An antibody Fv against an HTH luxR-type domain-containing protein

The starting design is an antibody Fv that sits across a mostly helical surface of its target, an HTH luxR-type domain-containing protein from Eubacteriales.

Target sequence: MLTRSEVVVSKSHYNEIANKYKLTKRERQLGFLKLAGFSNYRITQCYGISVMTVKKHFTHIYEKMFVHGRKEFVQLFEEEIKIV

Starting design: VH: QVQLVQSGAEVKKPGSSVKVSCKASGGFSSFYTIHWVRQAPGQGLEWMGEIFDFVDLIDYNQRFKGRVTITADESTSTAYMELSSLRSEDTAVYYCARGNYGTTSGAMDIWGQGTLVTVSS VL: DIVMTQTPLSLSVTPGQPASISCRSSQSLLELNGNTLLHWYLQKPGQSPQLLIYEVSNRFSGVPDRFSGSGSGTDFTLKISRVEAEDVGVYYCMQSFDNQRTFGQGTKLEIK

Co-folded model of the target and the binder:
């Protein structure tokens, strides 16, 4: 059984899921970093944006994907990978 | 088994440029990045930069900014590091290394064999 | 830049005896989510570096259990419970807390 940090997601498969939920390019990038285990603080350092902006992006991502926070977000990708 | 295979040794004149390649065999984990790290003779490790191509992130060591360019070609699983305006102090072994965010939080878990670049007039 | 300082810079150890290497960072490497982004590498003579320990204390695959890491915040230690001849080389700590990567100066481990 893979841990969250050990989940292997192909680029094409991640992009398929992101397209299904109509994530923007930025939302797709941020979502991927979240799956890779990046904290919001580290994401701010990567892109030179504020923590408020990062949180706003994740609010929109979670809303588009019908999940409530990071745990459900990660679980959604684990479930999508296993079904396929 | 993933391996990083680098291009061969190079001898360069001051003022020229060098481009070192790093091909990742066997794996295209979406969570990996490629670092470039150099080591001058008898010296420690010096980080040069990291490319996380999937998310359009490239970070450079500020001491090299302006002289180093890091790129990647996903279709060939190959990363490149180009160092311009070479000086004798740039004589070093240049390593590529895989950062693995899926398992080791981005630590450099696989290293290439190294490429010796010698800068001499 | 986050400065990483290793002590000692050189270490000579009788086979079978323990060894200890210290690494200090100029600022905390602890993320708000609880991860501490400090890693250890070994470069054996004539070889590329190899990962030993990630996130302070996690041994990388294939690394013998005589290697252990500990520490928190800014102070970190790599220990070898019983040094063997194959452990000769230079040990580096590295931080990945920010978007820069910084190595310590290295600690050369020699037998005898």
């Amino acid at each position: 059984m893979l841990t969250r940090s050990e989940v292997v997601v192909s680029k094409s498969h991640y992009n398929e899921i992101a397209n299904k939920y109509k994530l923007t390019k930025r939302e797709r990038q941020l979502g991927f970093l979240k799956l890779a285990g990046f904290s919001n603080y580290r994401i701010t350092q990567c892109y030179g944006i504020s923590v408020m902006t990062v949180k706003k992006h994740f609010t929109h991502i979670y809303e588009k994907m019908f999940v409530h926070g990071r745990k459900e977000f990660v679980q959604l990708f684990e479930e999508e990978i296993k079904i396929v | 088994q993933v391996q990083l295979v680098q291009s061969g040794a190079e001898v360069k004149k001051p003022g020229s440029s060098v481009k070192v390649s790093c091909k990742a065999s066997g794996g295209f984990s979406s969570f990996y990045t490629i670092h470039w790290v150099r080591q001058a003779p008898g010296q420690g490790l010096e980080w040069m930069g990291e490319i996380f191509d999937f998310v359009d992130l490239i970070d450079y060591n500020q001491r090299f900014k302006g002289r180093v360019t890091i790129t990647a070609d996903e279709s060939t699983s190959t990363a490149y590091m180009e160092l311009s305006s070479l000086r004798s102090e740039d004589t070093a072994v240049y390593y590529c290394a895989r950062g693995n965010y899926g398992t080791t939080s981005g630590a450099m878990d696989i290293w290439g064999q190294g490429t010796l670049v010698t800068v001499s007039s | 830049d986050i400065v990483m300082t290793q002590t000692p810079l050189s270490l000579s150890v009788t086979p079978g005896q323990p060894a200890s290497i210290s690494c200090r960072s100029s600022q905390s490497l602890l993320e708000l989510n609880g991860n501490t982004l400090l890693h250890w590498y070994l470069q054996k003579p004539g070889q590329s570096p190899q990962l030993l320990i990630y996130e302070v204390s996690n041994r990388f695959s294939g690394v013998p259990d005589r290697f252990s890491g500990s520490g928190s915040g800014t102070d970190f230690t790599l220990k070898i419970s019983r040094v063997e001849a194959e452990d000769v080389g230079v040990y580096y700590c590295m931080q990945s807390f920010d978007n820069q990567r910084t190595f310590g100066q290295g600690t050369k481990l020699e037998i005898k």

Residues are numbered sequentially along each chain, not by an antibody scheme. Heavy-chain F31 in CDR-H1, with heavy-chain F52, F54 and V55 in CDR-H2, surrounds target F32 and its nonpolar neighbours. Heavy-chain D56 and E74 form salt bridges with target K25 and K11, respectively, and heavy-chain Y101 in CDR-H3 reaches target F38 and R42. The light-chain loops meet target S39, Y41 and Q45.

All structures and effects here are model-based predictions, untested by experiment. Each step mutates the best design so far, and its mutations are carried forward only if the variant ranks higher.

Step 1 is heavy-chain V55M. The valine rests against target Q29, F32 and L33, with a backbone hydrogen bond to target Y47. The short version of the prediction: likely worse binding. The variant cannot be placed reliably, so contacts offer no explanation, though methionine may be too long for this site.

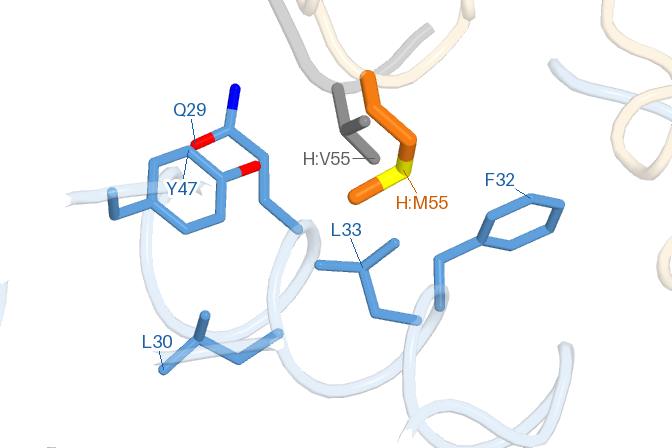
Heavy-chain V55M, with the old side chain gray, the new one orange, and target residues including Q29, F32 and L33 blue. In every panel, a dashed line is a polar contact in that particular model; the text counts only contacts that most of the models share.

Step 2 combines heavy-chain F31Y, F54S and G102N. The first phenylalanine covers target F32, L35 and A36, the second covers target K11, Y14 and F32, and the CDR-H3 glycine grazes target S5 and E6. Together the mutations have little predicted effect on binding. Tyrosine keeps the same partners, serine retains only target F32, and asparagine brushes target R4. The binder shifts, losing light-chain contacts with target S39 and Y41, while a new salt bridge from heavy-chain D53 to target K11 may compensate.

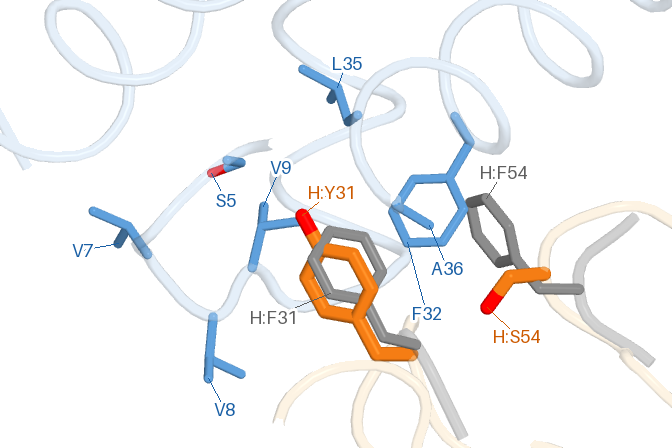
Heavy-chain F31Y and F54S, with target residues including F32, L35 and A36.

Step 3 is light-chain L32E, at a CDR-L1 leucine with no persistent target contact. Carrying this mutation, the binder is predicted to hold the target more strongly, and the variant becomes the best design so far. Glutamate finds no lasting partner in this variant either, so the contacts leave the gain unexplained.

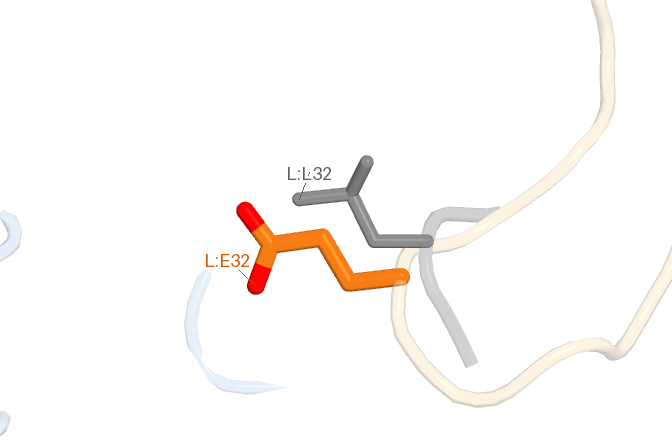
Light-chain L32E, with no target residue near enough to draw.

Step 4 is light-chain N99F in CDR-L3. The asparagine lies against target Q45 and hydrogen-bonds to its backbone. For this variant, predicted binding persists about unchanged. Phenylalanine makes no consistent contact, which suggests that the asparagine's bond contributes little overall.

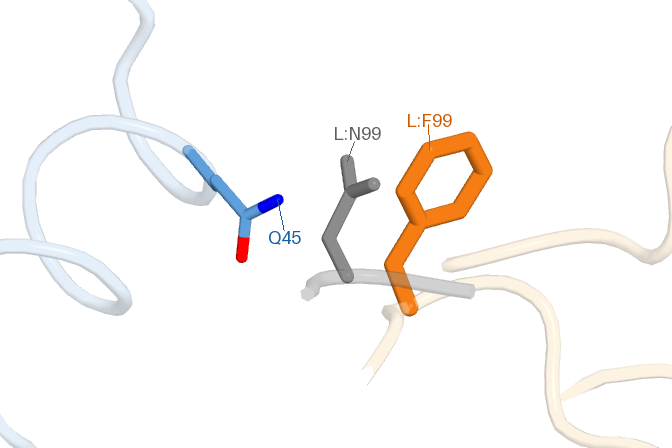
Light-chain N99F beside target Q45.

Step 5 pairs heavy-chain Y101G with light-chain D98E. The tyrosine lies over target F38 and R42, hydrogen-bonding to the latter, while the aspartate skims target Y41 and Q45. Per the model, the pair probably impairs recognition. Glycine scarcely reaches target A36, glutamate makes a backbone hydrogen bond with target R42, and light-chain contacts with target S39 and Y41 disappear. Losing the aromatic ring is a plausible cause, but the two effects cannot be separated.

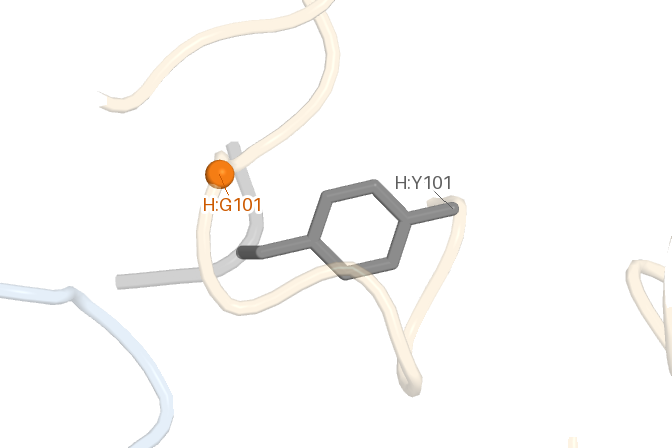
Heavy-chain Y101G, with the old binder laid onto the new pose and no target residue near enough to draw.

Step 6 combines heavy-chain V55Y, Y101F and S105D. The valine contacts target Q29, F32 and L33, the tyrosine contacts target F38 and R42, and the serine hydrogen-bonds to target R4. In short, the prediction is much worse binding. No reliable placement emerges. Crowding in CDR-H2, the missing tyrosine hydroxyl and the new CDR-H3 charge could each contribute.

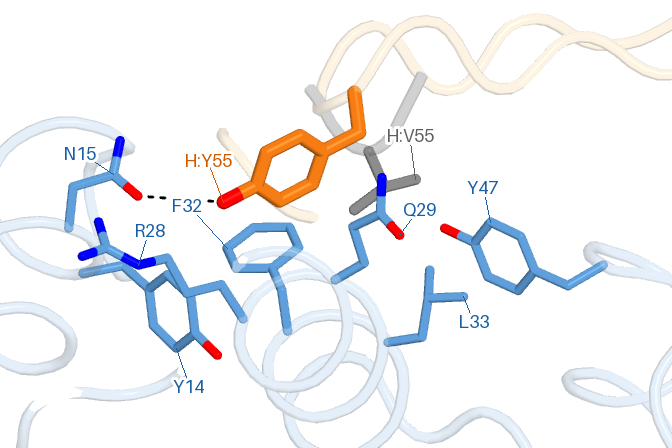
Heavy-chain V55Y, with target residues including Q29, F32 and L33.

Step 7 is heavy-chain F52L, replacing a ring that spans target F32, L33 and F38. The mutation has essentially no effect on predicted binding. Leucine keeps only target F32, but heavy-chain L57 picks up target F38 and heavy-chain E50 forms a salt bridge with target R42. Neighbours appear to make up for the smaller side chain.

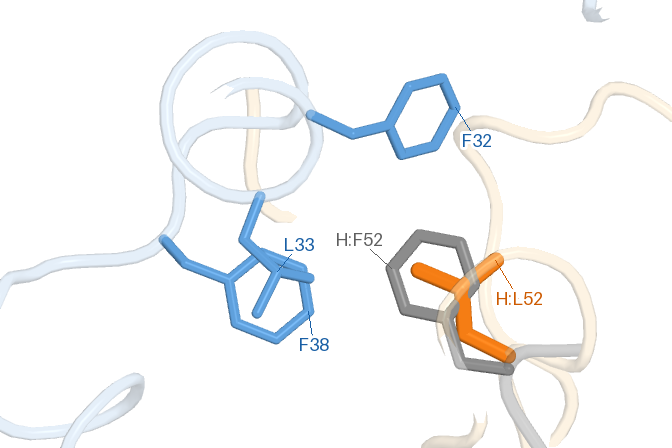
Heavy-chain F52L with target F32, L33 and F38.

Step 8 takes heavy-chain V55Y alone. The valine nestles among target Q29, F32 and L33, with a backbone hydrogen bond to the glutamine. Carrying tyrosine, the binder forms a modelled interaction weaker than that of the best design so far. The ring reaches target Y14 but gives up target L33 and the backbone bond. Heavy-chain D56 also loses its bonds to target K25 and Q29, although new salt bridges form to target R42. As with methionine, a larger residue seems to fit poorly here.

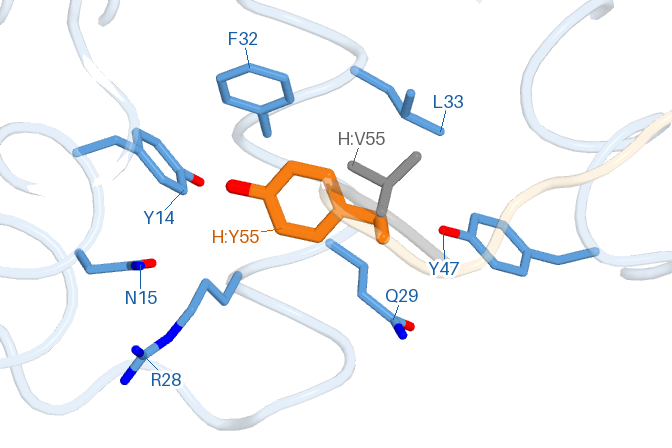
Heavy-chain V55Y, with target residues including Y14, Q29, F32 and L33.

Step 9 pairs heavy-chain D56E with light-chain N99V. The aspartate bonds to target K25 and Q29, and the asparagine to the backbone of target Q45. For this variant, predicted binding improves, and both mutations are carried forward. Glutamate keeps the salt bridge to target K25 but not the bond to Q29. Valine rests against target Q45, which gains a hydrogen bond from light-chain D98. Either the longer acid or the altered CDR-L3 contacts could be responsible.

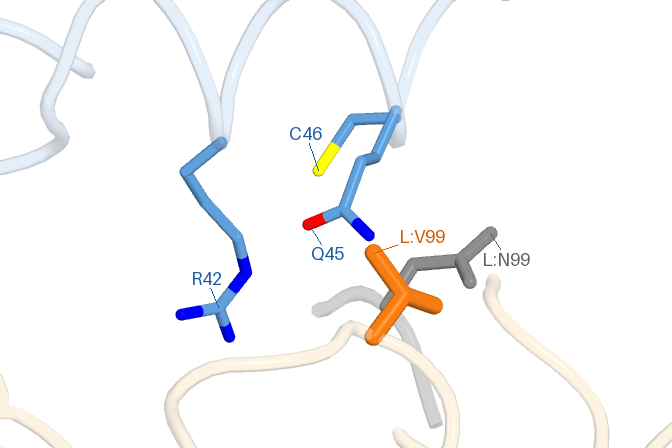
Light-chain N99V with target R42, Q45 and C46.

Step 10 combines heavy-chain F31L with light-chain E32D and V99N. The phenylalanine touches target V7, V8, F32, L35 and A36, the glutamate now meets target S39 and the backbone of N40, and the valine touches target Q45. Per the model, this set probably impairs recognition. Leucine retains only target F32 and A36, and the shorter acid loses its hold. Asparagine regains its backbone bond to target Q45 as light-chain D98 lets go of that residue. Reduced reach at the first two sites may explain the decline.

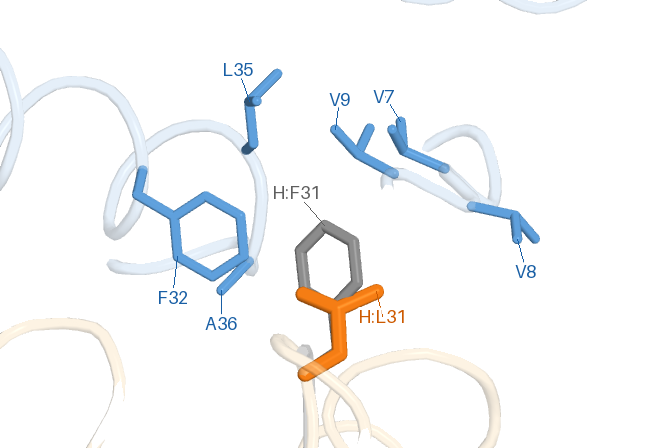
Heavy-chain F31L, with target residues including V7, V8, F32, L35 and A36.

Step 11 pairs heavy-chain Y101V with light-chain V99S. The tyrosine covers target A36 and F38 and hydrogen-bonds to target R42, while the light-chain valine touches target Q45. The short version: much worse predicted binding. Both replacements keep their packing partners, but target R42 loses its bonds to the tyrosine and to light-chain S96, and heavy-chain F31 leaves target L35. Poorer engagement of the arginine may matter, though neither mutation is tested alone.

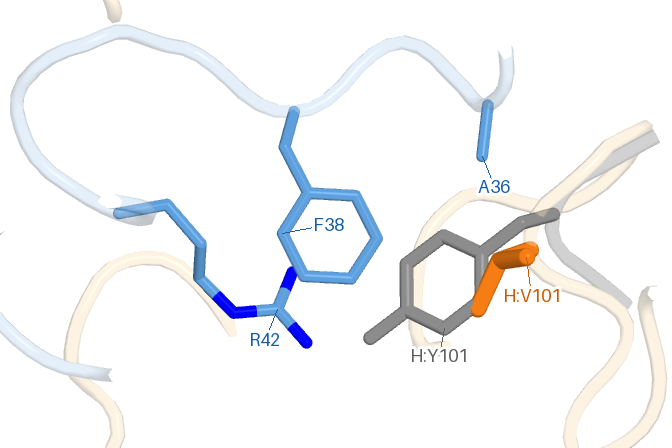
Heavy-chain Y101V with target A36, F38 and R42.

Step 12 is heavy-chain F54Y, at the ring lying against target K11, Y14 and F32. The mutation leaves computed binding about the same. Tyrosine preserves those contacts and adds a hydrogen bond to target N15. Such a bond may only repay the cost of removing water from the polar groups.

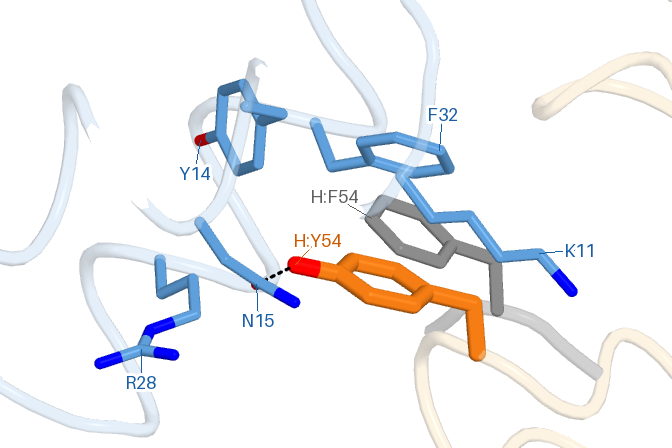
Heavy-chain F54Y, with target residues including K11, Y14, N15 and F32.

Step 13 pairs heavy-chain F31E with light-chain F97W. The heavy-chain ring occupies the patch around target V7, F32 and L35, and the light-chain ring leans on target Y41. Carrying both mutations, the binder is expected to bind more weakly than the best design so far. Tryptophan keeps target Y41, whereas glutamate only grazes target V8, V9 and F32. A charge on this nonpolar patch is the likelier cause.

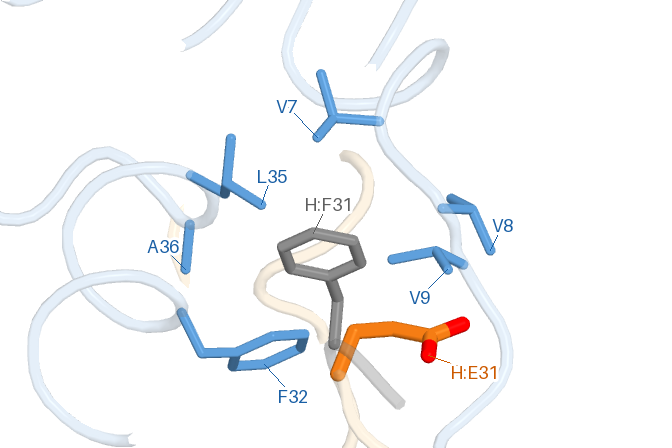
Heavy-chain F31E, with target residues including V8, V9, F32 and L35.

Step 14 is light-chain E31D, shortening a CDR-L1 acid that hydrogen-bonds to target S39. For this variant, modelled binding improves, and the mutation is kept. Aspartate sits against target S39 without that bond. Light-chain D98 gains a hydrogen bond to target Y41 and light-chain V99 a backbone bond to target Q45, while heavy-chain L57 leaves target Y47. The shorter side chain may let CDR-L3 settle more favorably.

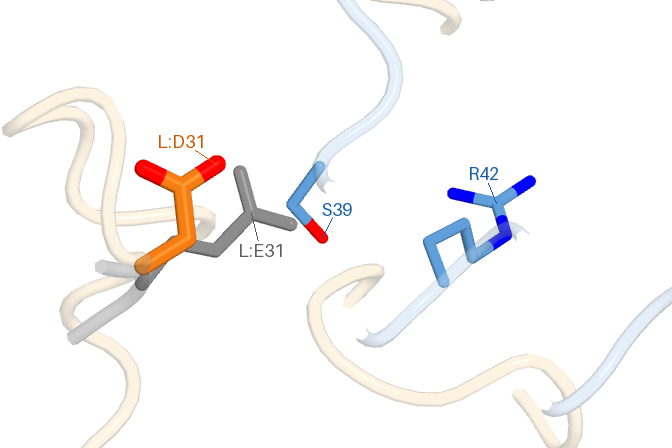
Light-chain E31D with target S39 and R42.

Step 15 is light-chain S96V, at a CDR-L3 serine with a backbone hydrogen bond to target R42. Per the model, it probably leaves recognition intact. Valine makes only glancing contact with the arginine, and heavy-chain L57 regains target Y47. The lost bond seems either minor or compensated.

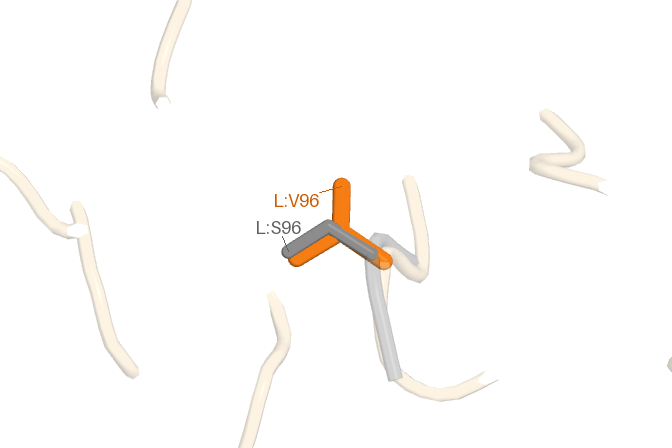
Light-chain S96V, with no target residue near enough to draw.

Step 16 combines heavy-chain S30F and L57F. The serine hydrogen-bonds to the backbone of target V9 and touches target K11 and F32, while the leucine meets target C46. The prediction in brief: likely worse binding. The first ring trades the hydrogen bond for contact with target Y14, and the second stays on target C46. Heavy-chain F52 loses target A36, and target R42 loses its bond to heavy-chain Y101 while pairing with heavy-chain D59. The added bulk may unsettle the central contacts.

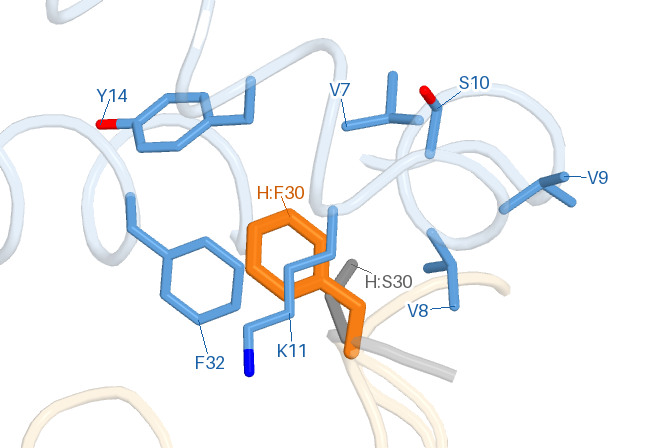
Heavy-chain S30F, with target residues including V9, K11, Y14 and F32.

Step 17 is light-chain D98N, neutralizing an aspartate that hydrogen-bonds to target Y41 and Q45. It has no appreciable effect on predicted binding. Asparagine keeps only the bond to target Y41, so the charge appears dispensable.

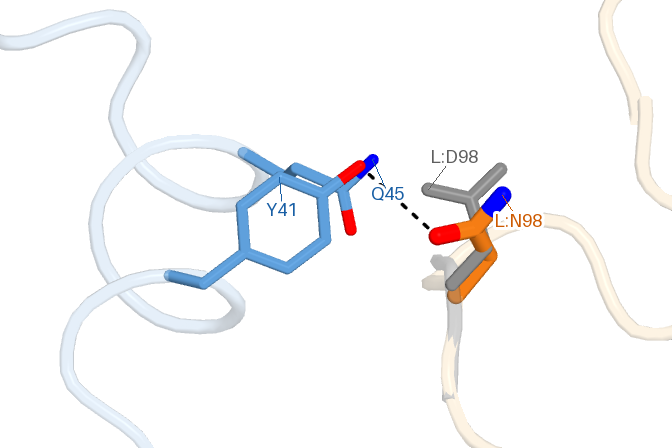
Light-chain D98N with target Y41 and Q45.

Step 18 combines heavy-chain S30P and G102A with light-chain E55L in CDR-L2. The serine contacts target V9, K11 and F32, while the glycine brushes target E6 and the glutamate target M1. Carrying these mutations, the binder forms a predicted interaction stronger than that of the best design so far, and all are kept. Proline retains target K11 and F32 without the bond to V9, alanine grazes target S5 and E6, and leucine has no lasting contact. The contacts do not explain the gain, though proline and alanine may stiffen their loops.

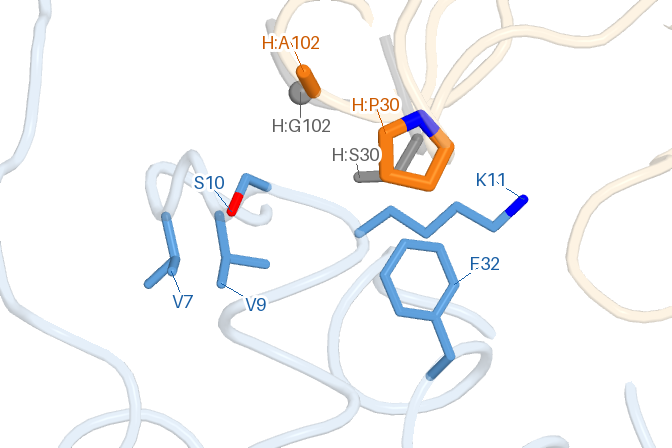
Heavy-chain S30P and G102A, with target residues including V9, K11 and F32.

This variant is the overall best, with predicted binding far better than the start. It carries heavy-chain S30P, D56E and G102A, and light-chain E31D, L32E, E55L and N99V.

Final design: VH: QVQLVQSGAEVKKPGSSVKVSCKASGGFSPFYTIHWVRQAPGQGLEWMGEIFDFVELIDYNQRFKGRVTITADESTSTAYMELSSLRSEDTAVYYCARGNYATTSGAMDIWGQGTLVTVSS VL: DIVMTQTPLSLSVTPGQPASISCRSSQSLLDENGNTLLHWYLQKPGQSPQLLIYLVSNRFSGVPDRFSGSGSGTDFTLKISRVEAEDVGVYYCMQSFDVQRTFGQGTKLEIK

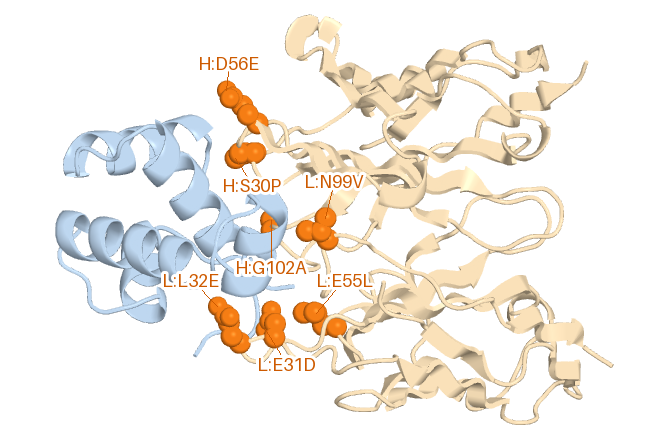
The final complex, with the target pale blue, the binder pale orange, and side chains that differ from the start as orange spheres.

The predictions favor a binder that covers the nonpolar surface at target F32, L33, L35, A36 and F38. That means an aromatic ring at heavy-chain 31, a compact valine at heavy-chain 55, and a tyrosine at heavy-chain 101 that also bonds to target R42, although the evidence for both rings comes from combined mutations. Heavy-chain 52 accepts phenylalanine or leucine, and heavy-chain 54 phenylalanine or tyrosine.

Around this core, the favored designs place acids at heavy-chain 56 and 74, opposite target K25 and K11. They set light-chain D31 and E32 beside target S39 and N40, while the more tolerant light-chain positions 98 and 99 meet target Y41 and Q45. The predictions argue against enlarging heavy-chain 55 and, less directly, against shrinking or charging heavy-chain 31, removing the tyrosine at heavy-chain 101, or adding rings at heavy-chain 30 and 57 together.